# Side-Chain Substitutions in a Minibinder Against a Bacterial Toxin

The surface covered by the binder was largely helical, with exposed aromatic side chains, a cluster of arginines and a few strands at one edge. It belonged to the target, a toxin from the Rhizobium/Agrobacterium group, and it faced an 81-residue minibinder of three helices. All structures and changes in binding were computed, not measured.

Target sequence: MNFWKKCIANMSGEAKGYKLAPRARRDLAEIWRYTFETWSLAQADAYYGDIISTVQAIASGRKRGKPIDQIHQGYLTCSCGSHWIVYRQRGAQVVIIRILHQRMNLSRHL

Starting binder: NPPATEEEWKRAVEEIYAVGSKKFDAIYEKYEVEELAEEVSPEAEREFARLHNLTRFVIRDAVREGADLEEFKREFIRKIQ

Predicted structure:
């Protein structure tokens, strides 16, 4: 099938109100890969969807994370499963900075 | 040939993501991107977006649709260059 042609799909603008920084996009890809390797295709897709739903909830104002100004001024965290979604508000947009496993030390990665 | 198993796909995906990881680092270096950059040049953005689509959506669809594993690996490596 022509799944190669889907490669052109633009990720920006998929959901109004948020954007994924380059590191956050890599984090998402690694999370999908790890979940697929460890569990299954179905579980990897489901967890990816949970993360995106949480990001959308942050962007819409349905969820608000906890400020972590002591680590990085202006950053907030919101949990999803075993990960912290690290983001900041930039005007009308939420920028997703990183998506880090909760075992990771935030001060080392921010 | 019989369709690749999920375990064979897990091994292939691990290899493919290793190549994607090297490409990601190369893009960072090429455009001198800051570690936690929120915005990048249009040229860098195009390369990051293409890499993201290849490593996230194209691979998922190939696994789901049962693509020929060896042919997919060769094409992926060629396309990511």
């Amino acid at each position: 099938m022509n799944f190669w042609k889907k490669c052109i799909a633009n990720m920006s603008g998929e959901a109004k109100g948020y954007k994924l920084a380059p590191r956050a996009r890599r984090d998402l890809a690694e999370i999908w890969r790890y979940t697929f390797e460890t569990w299954s295709l179905a579980q990897a897709d489901a967890y990816y969807g949970d993360i995106i739903s949480t990001v959308q909830a942050i962007a819409s104002g349905r969820k608000r994370g906890k400020p972590i100004d002591q680590i990085h001024q202006g950053y907030l965290t919101c949990s999803c499963g075993s990960h912290w979604i690290v983001y900041r508000q930039r005007g009308a947009q939420v920028v997703i900075i990183r998506i880090l496993h909760q075992r990771m030390n935030l001060s080392r990665h921010l | 040939n019989p369709p690749a198993t999920e375990e064979e796909w897990k091994r292939a995906v691990e290899e493919i993501y290793a190549v994607g990881s090297k490409k990601f680092d190369a893009i960072y270096e090429k455009y001198e991107v800051e570690e936690l950059a929120e915005e990048v040049s249009p040229e860098a953005e195009r390369e990051f977006a293409r890499l993201h689509n290849l490593t996230r959506f194209v691979i998922r669809d190939a696994v789901r649709e049962g693509a020929d594993l060896e042919e997919f690996k060769r094409e992926f490596i060629r396309k990511i260059q």

Each design was compared with the parent sequence, meaning the best binder so far, and its substitutions were kept only if it ranked higher.

## The target's N-terminal helix and arginine cluster

The substitutions F48M and E75I, in binder helices 2 and 3, were predicted to leave binding about as it was. Met48 lay against target Pro22 and Ile75 against target Trp4, just as the original side chains had.

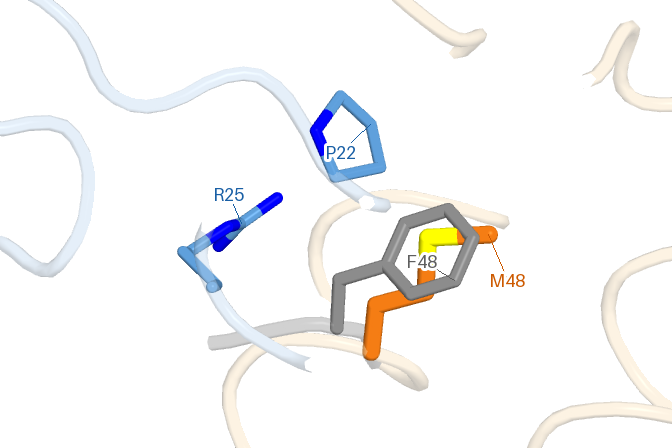
F48M beside target Pro22 and Arg25, with the old side chain gray, the new one orange and target residues blue. Only one of the repeated predictions is pictured each time, with dashes for its possible hydrogen bonds; the text counts only contacts that most of the models share.

With V58G in helix 2, binding was likely to be comparable. Valine had rested on target Phe3, Trp4 and Cys7, whereas glycine only grazed Phe3 and Cys7. New contacts elsewhere, including a hydrogen bond from binder His52 to target Tyr48, may have compensated.

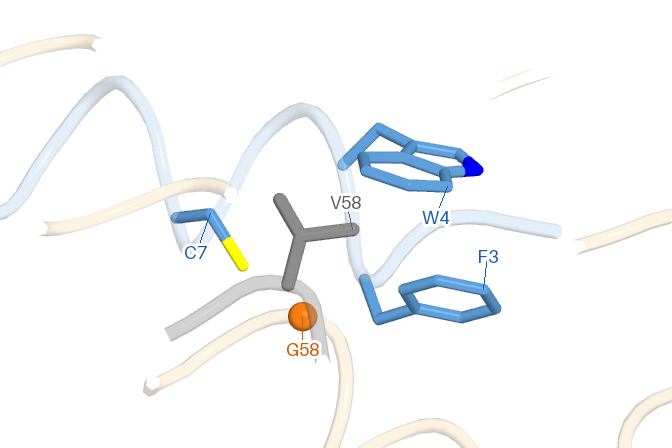
V58G beside target Phe3, Trp4 and Cys7.

The complex bearing E45K and T55I, both in helix 2, was predicted to be looser. Lys45 traded the salt bridge with target Arg25 for one with target Glu14, while Ile55 settled against target Ala29. Reversing a charge beside the arginine cluster is a plausible cause, although neither substitution was tested alone.

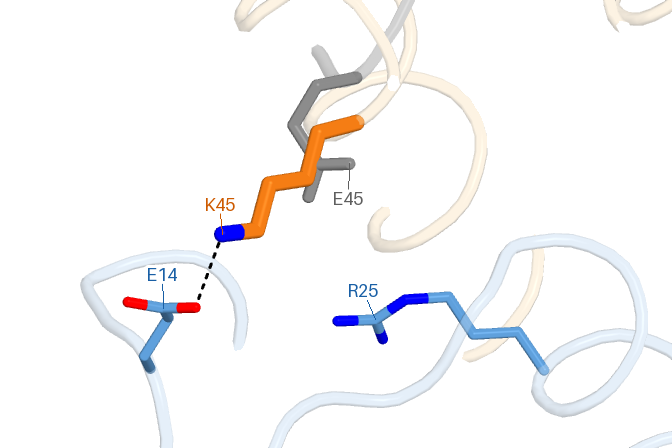
E45K beside target Glu14 and Arg25.

The F24H form was expected to grip the target about as tightly. On helix 1, phenylalanine had covered target Pro22, Arg23 and Arg26. The more polar histidine stayed against Arg26 and hydrogen-bonded to the Pro22 backbone, apparently an even exchange.

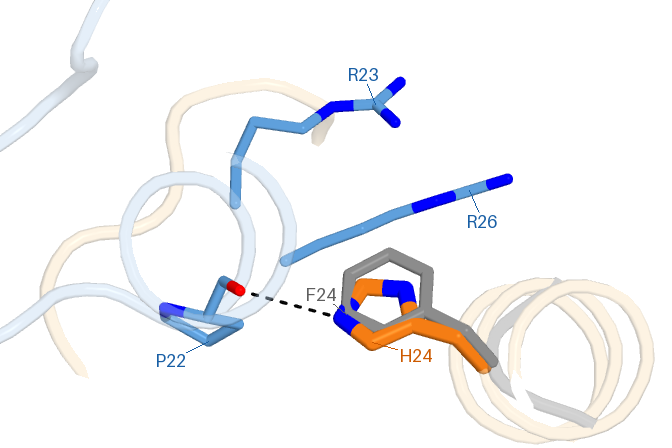
F24H beside target Pro22, Arg23 and Arg26.

## Binder helices 2 and 3 and the target's aromatic patches

The helix 2 substitutions A49Q and R56K left predicted binding essentially unchanged. Gln49 reached target Met11. Lys56 kept the arginine's contact with target Tyr48, but lost Trp32 and the salt bridge to Asp45, suggesting that this bridge was dispensable.

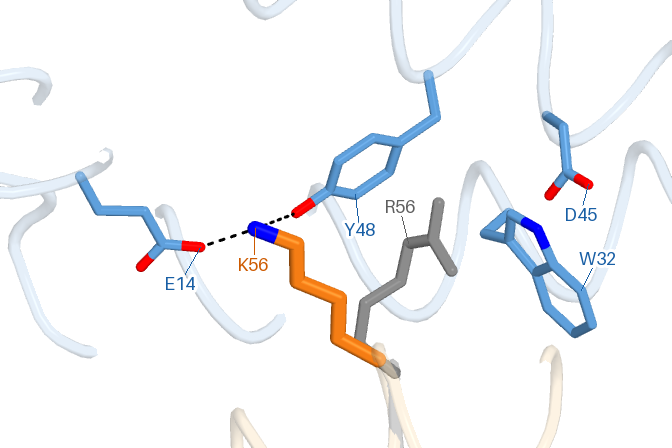
R56K beside target Glu14, Trp32, Asp45 and Tyr48.

With V58L and A62G in helix 2, binding was likely to be poorer. Val58 had touched target Phe3, Trp4 and Cys7, and Ala62 had touched Phe3, but neither replacement held a lasting contact. Leucine may have fitted badly, or glycine may have loosened the helix; the pairing left the cause unresolved.

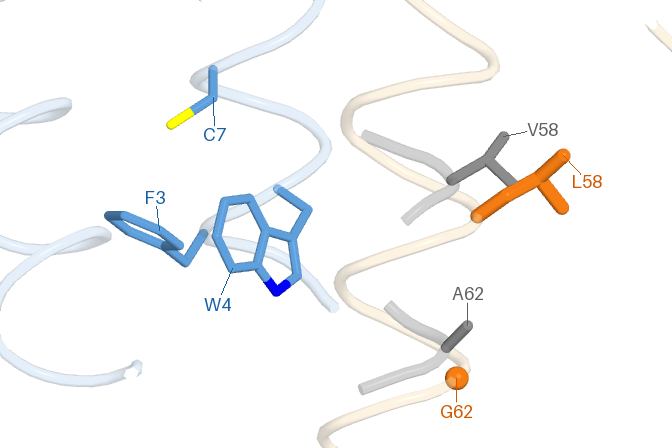
V58L and A62G beside target Phe3, Trp4 and Cys7.

The complex bearing V63I and F76I was predicted to be tighter, and both entered the parent sequence. On helix 2, Ile63 offered a slightly larger nonpolar side chain to the same target residues, Phe36 and Leu41. On helix 3, Ile76 rested on target Trp4, which phenylalanine had scarcely reached. Improved hydrophobic packing at either site could explain the gain, as could new hydrogen bonds from binder His52 to target Tyr48 and the Arg25 backbone.

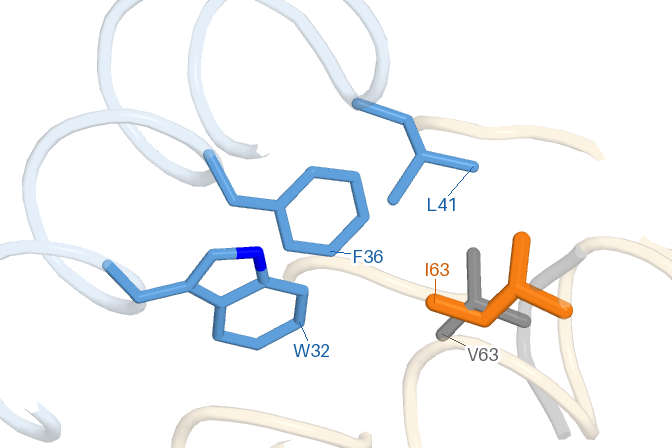
V63I beside target Trp32, Phe36 and Leu41.

The form with F48W and N53L in helix 2 was expected to grip less tightly. Trp48 added target Arg25 to the existing Pro22 contact. Leu53 gained target Trp4 and kept Met11, but could not reproduce asparagine's hydrogen bond to the Cys7 backbone. Binder Tyr17 also lost its hydrogen bond to the target's Ala29 backbone. These mixed changes identified no single cause.

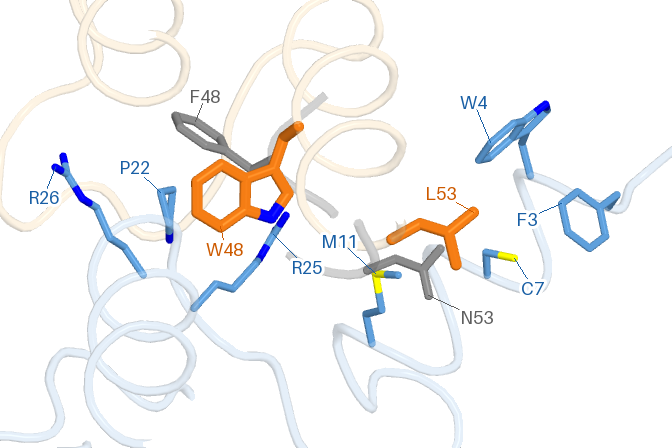
N53L and F48W with target residues including Trp4, Cys7, Met11, Pro22 and Arg25.

The polar substitution L54Q in helix 2 had little predicted effect. Glutamine gave up leucine's contact with target Trp4, as did binder Ile76 and Lys79. The contacts did not explain why these losses were tolerated.

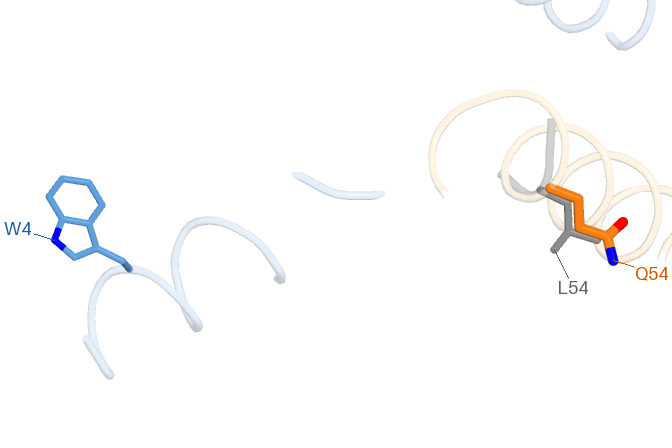
L54Q beside target Trp4.

With I59V in helix 2 and E75D in helix 3, binding was likely to be similar. Each side chain became one carbon shorter, so Val59 merely brushed target Trp32 and Asp75 fell away from target Trp4. Neither original contact appeared decisive.

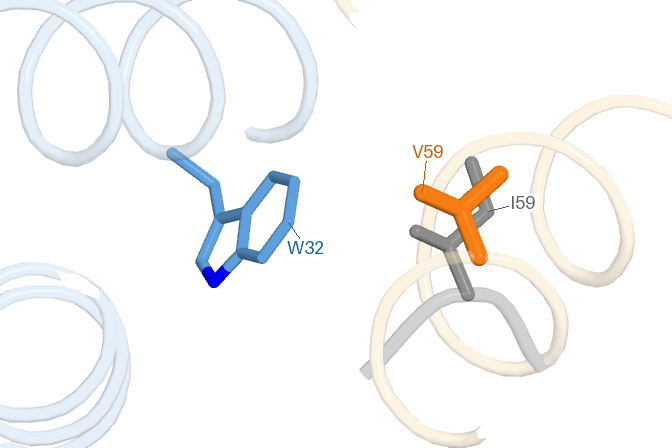
I59V beside target Trp32.

## Binder helices 1 and 2 along the target's helical face

The complex bearing K10H and N53W was predicted to be about as tight as that of the parent sequence. On helix 1, His10 remained against target Phe36 and Glu37 but lacked lysine's hydrogen bonds to the target backbone. On helix 2, Trp53 replaced the hydrogen bond to target Cys7 with broad packing across Cys7, Ile8 and Met11, perhaps offsetting the polar losses.

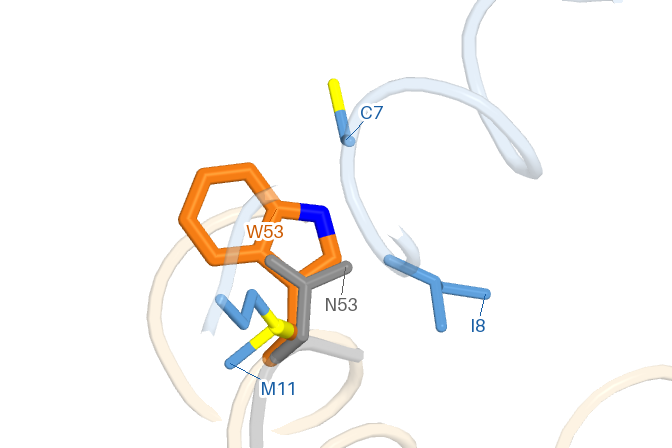
N53W beside target Cys7, Ile8 and Met11.

The form with S21D and T55L was expected to grip more tightly, and it became the parent sequence. On helix 1, Ser21 had hydrogen-bonded to target Arg26, whereas the negatively charged Asp21 formed a salt bridge with it. Leu55, like threonine, only skimmed target Ala29 and Trp32. The charge pairing offered a reasonable explanation, but its effect was not separated from that of leucine.

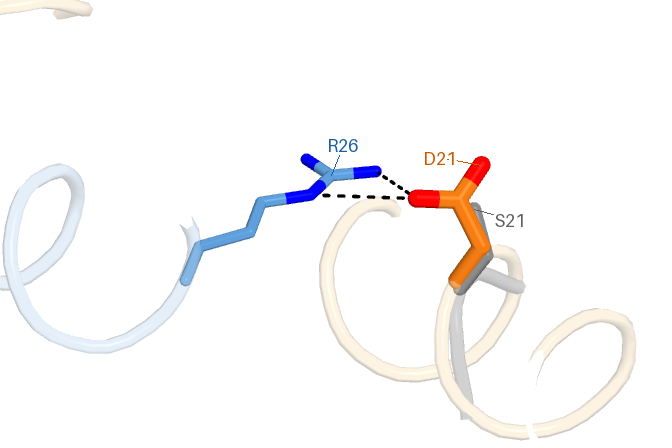
S21D beside target Arg26.

The charge-conserving substitutions E6D and D61E left modelled binding much the same. On helix 1, the shorter Asp6 lost target Phe36 and a hydrogen bond to the Leu41 backbone. On helix 2, the longer Glu61 touched target Cys7 as well as Phe3.

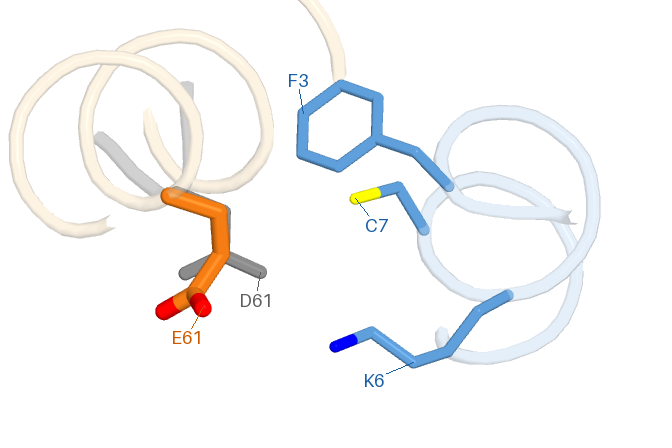
D61E beside target Phe3, Lys6 and Cys7.

With V13M in helix 1 and F57Y in helix 2, binding was likely to be comparable. Met13 extended beyond target Phe36 to Trp32 and Arg33, and Tyr57 added a hydrogen bond to its packing partner, target Tyr48. However, binder Tyr17 lost target Trp32, so some packing may simply have been redistributed.

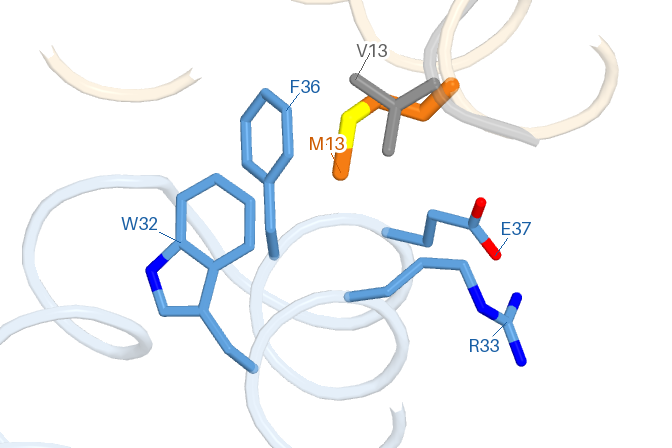
V13M beside target Trp32, Arg33, Phe36 and Glu37.

## The middle of binder helix 2

The complex bearing V58G, now on the updated parent sequence, was predicted to be little different. Valine's packing against target Trp4 and Cys7 gave way to glancing contact with Phe3 and Cys7. Position 58 again seemed not to require a side chain.

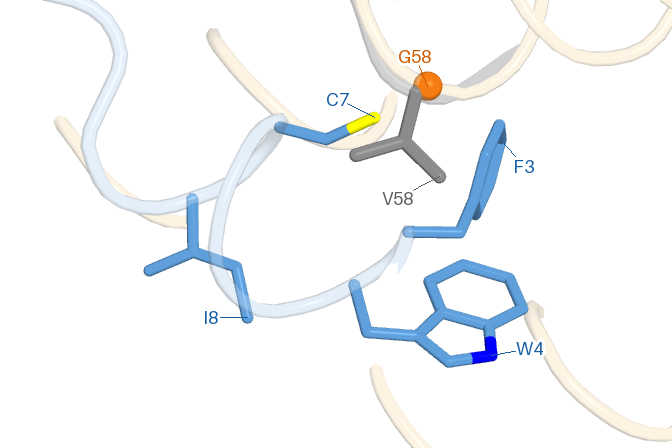
V58G beside target Phe3, Trp4, Cys7 and Ile8.

The R56V form was expected to grip more tightly, and the substitution was kept. Arginine had lain against target Trp32 and Tyr48 while forming a salt bridge with Asp45. Valine gave up the bridge, retained both aromatic contacts and added target Ala29. Since lysine had brought no gain in an earlier pairing, this largely nonpolar site probably preferred a compact hydrophobic group to a long, charged one.

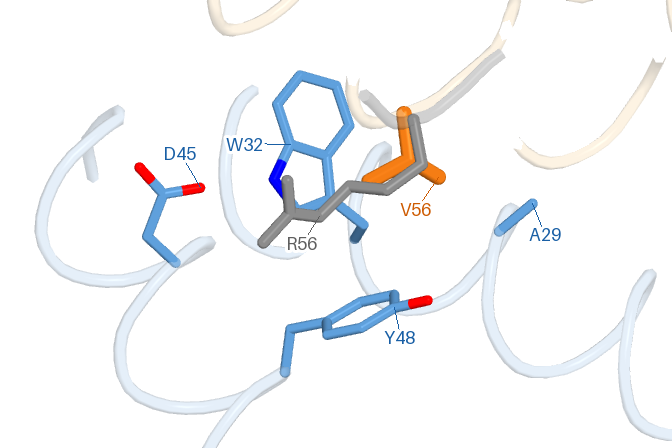
R56V beside target Ala29, Trp32, Asp45 and Tyr48.

The helix 2 substitutions V56I and A62K were predicted to leave binding roughly as it was. Ile56 met target Ala29, Trp32 and Tyr48 as valine had, consistent with a site that accepted either branched side chain. Lys62 lost alanine's contact with target Phe3.

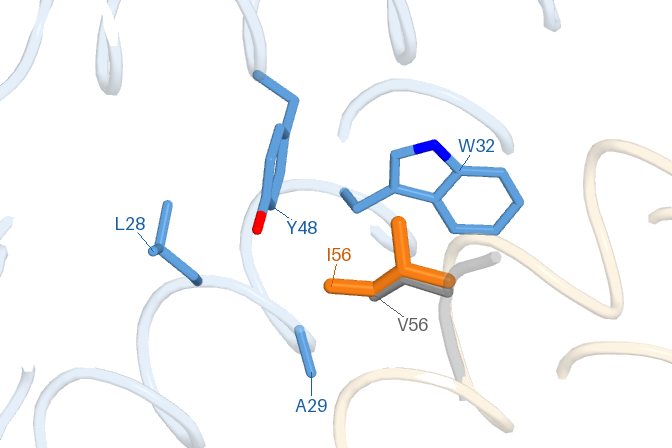
V56I beside target Leu28, Ala29, Trp32 and Tyr48.

## The whole interface

The best design in the series carried S21D, T55L, R56V, V63I and F76I. It ranked far above the starting binder in predicted binding, and its interface was modelled with confidence.

Final binder: NPPATEEEWKRAVEEIYAVGDKKFDAIYEKYEVEELAEEVSPEAEREFARLHNLLVFVIRDAIREGADLEEFKREIIRKIQ

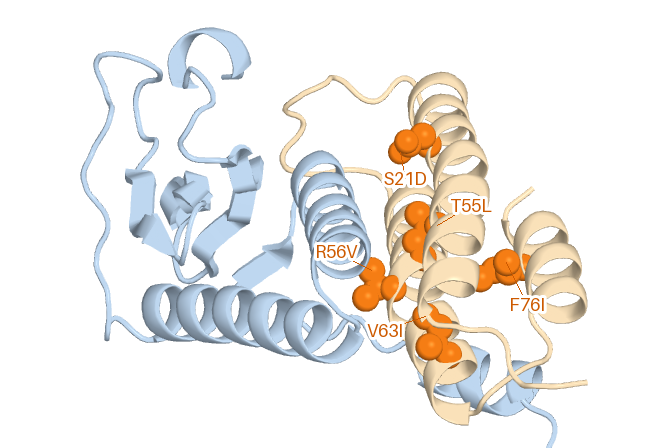
The final complex, with the target pale blue, the binder pale orange and side chains that differ from the start as orange spheres.

The predictions favored a hydrophobic center with acidic residues along one side. The clearest preference was for a compact nonpolar side chain at binder position 56, against target Ala29, Trp32 and Tyr48. Isoleucines at 63 and 76, favored as a pair, covered target Phe36, Leu41 and Trp4. Binder Tyr17 and His52 combined ring packing with hydrogen bonds, although neither was varied. On the charged side, binder Asp21 and Asp25 paired with target Arg26, binder Glu35 with target Arg23, and binder Glu45 with target Arg25. Asp21 was favored together with Leu55.

The predictions disfavored Lys45 with Ile55, Leu58 with Gly62, and Trp48 with Leu53, and extra contacts alone did not reliably help. They pointed to a binder that sets carboxylates opposite the target's arginines and well-fitting, branched nonpolar side chains against its exposed aromatic rings.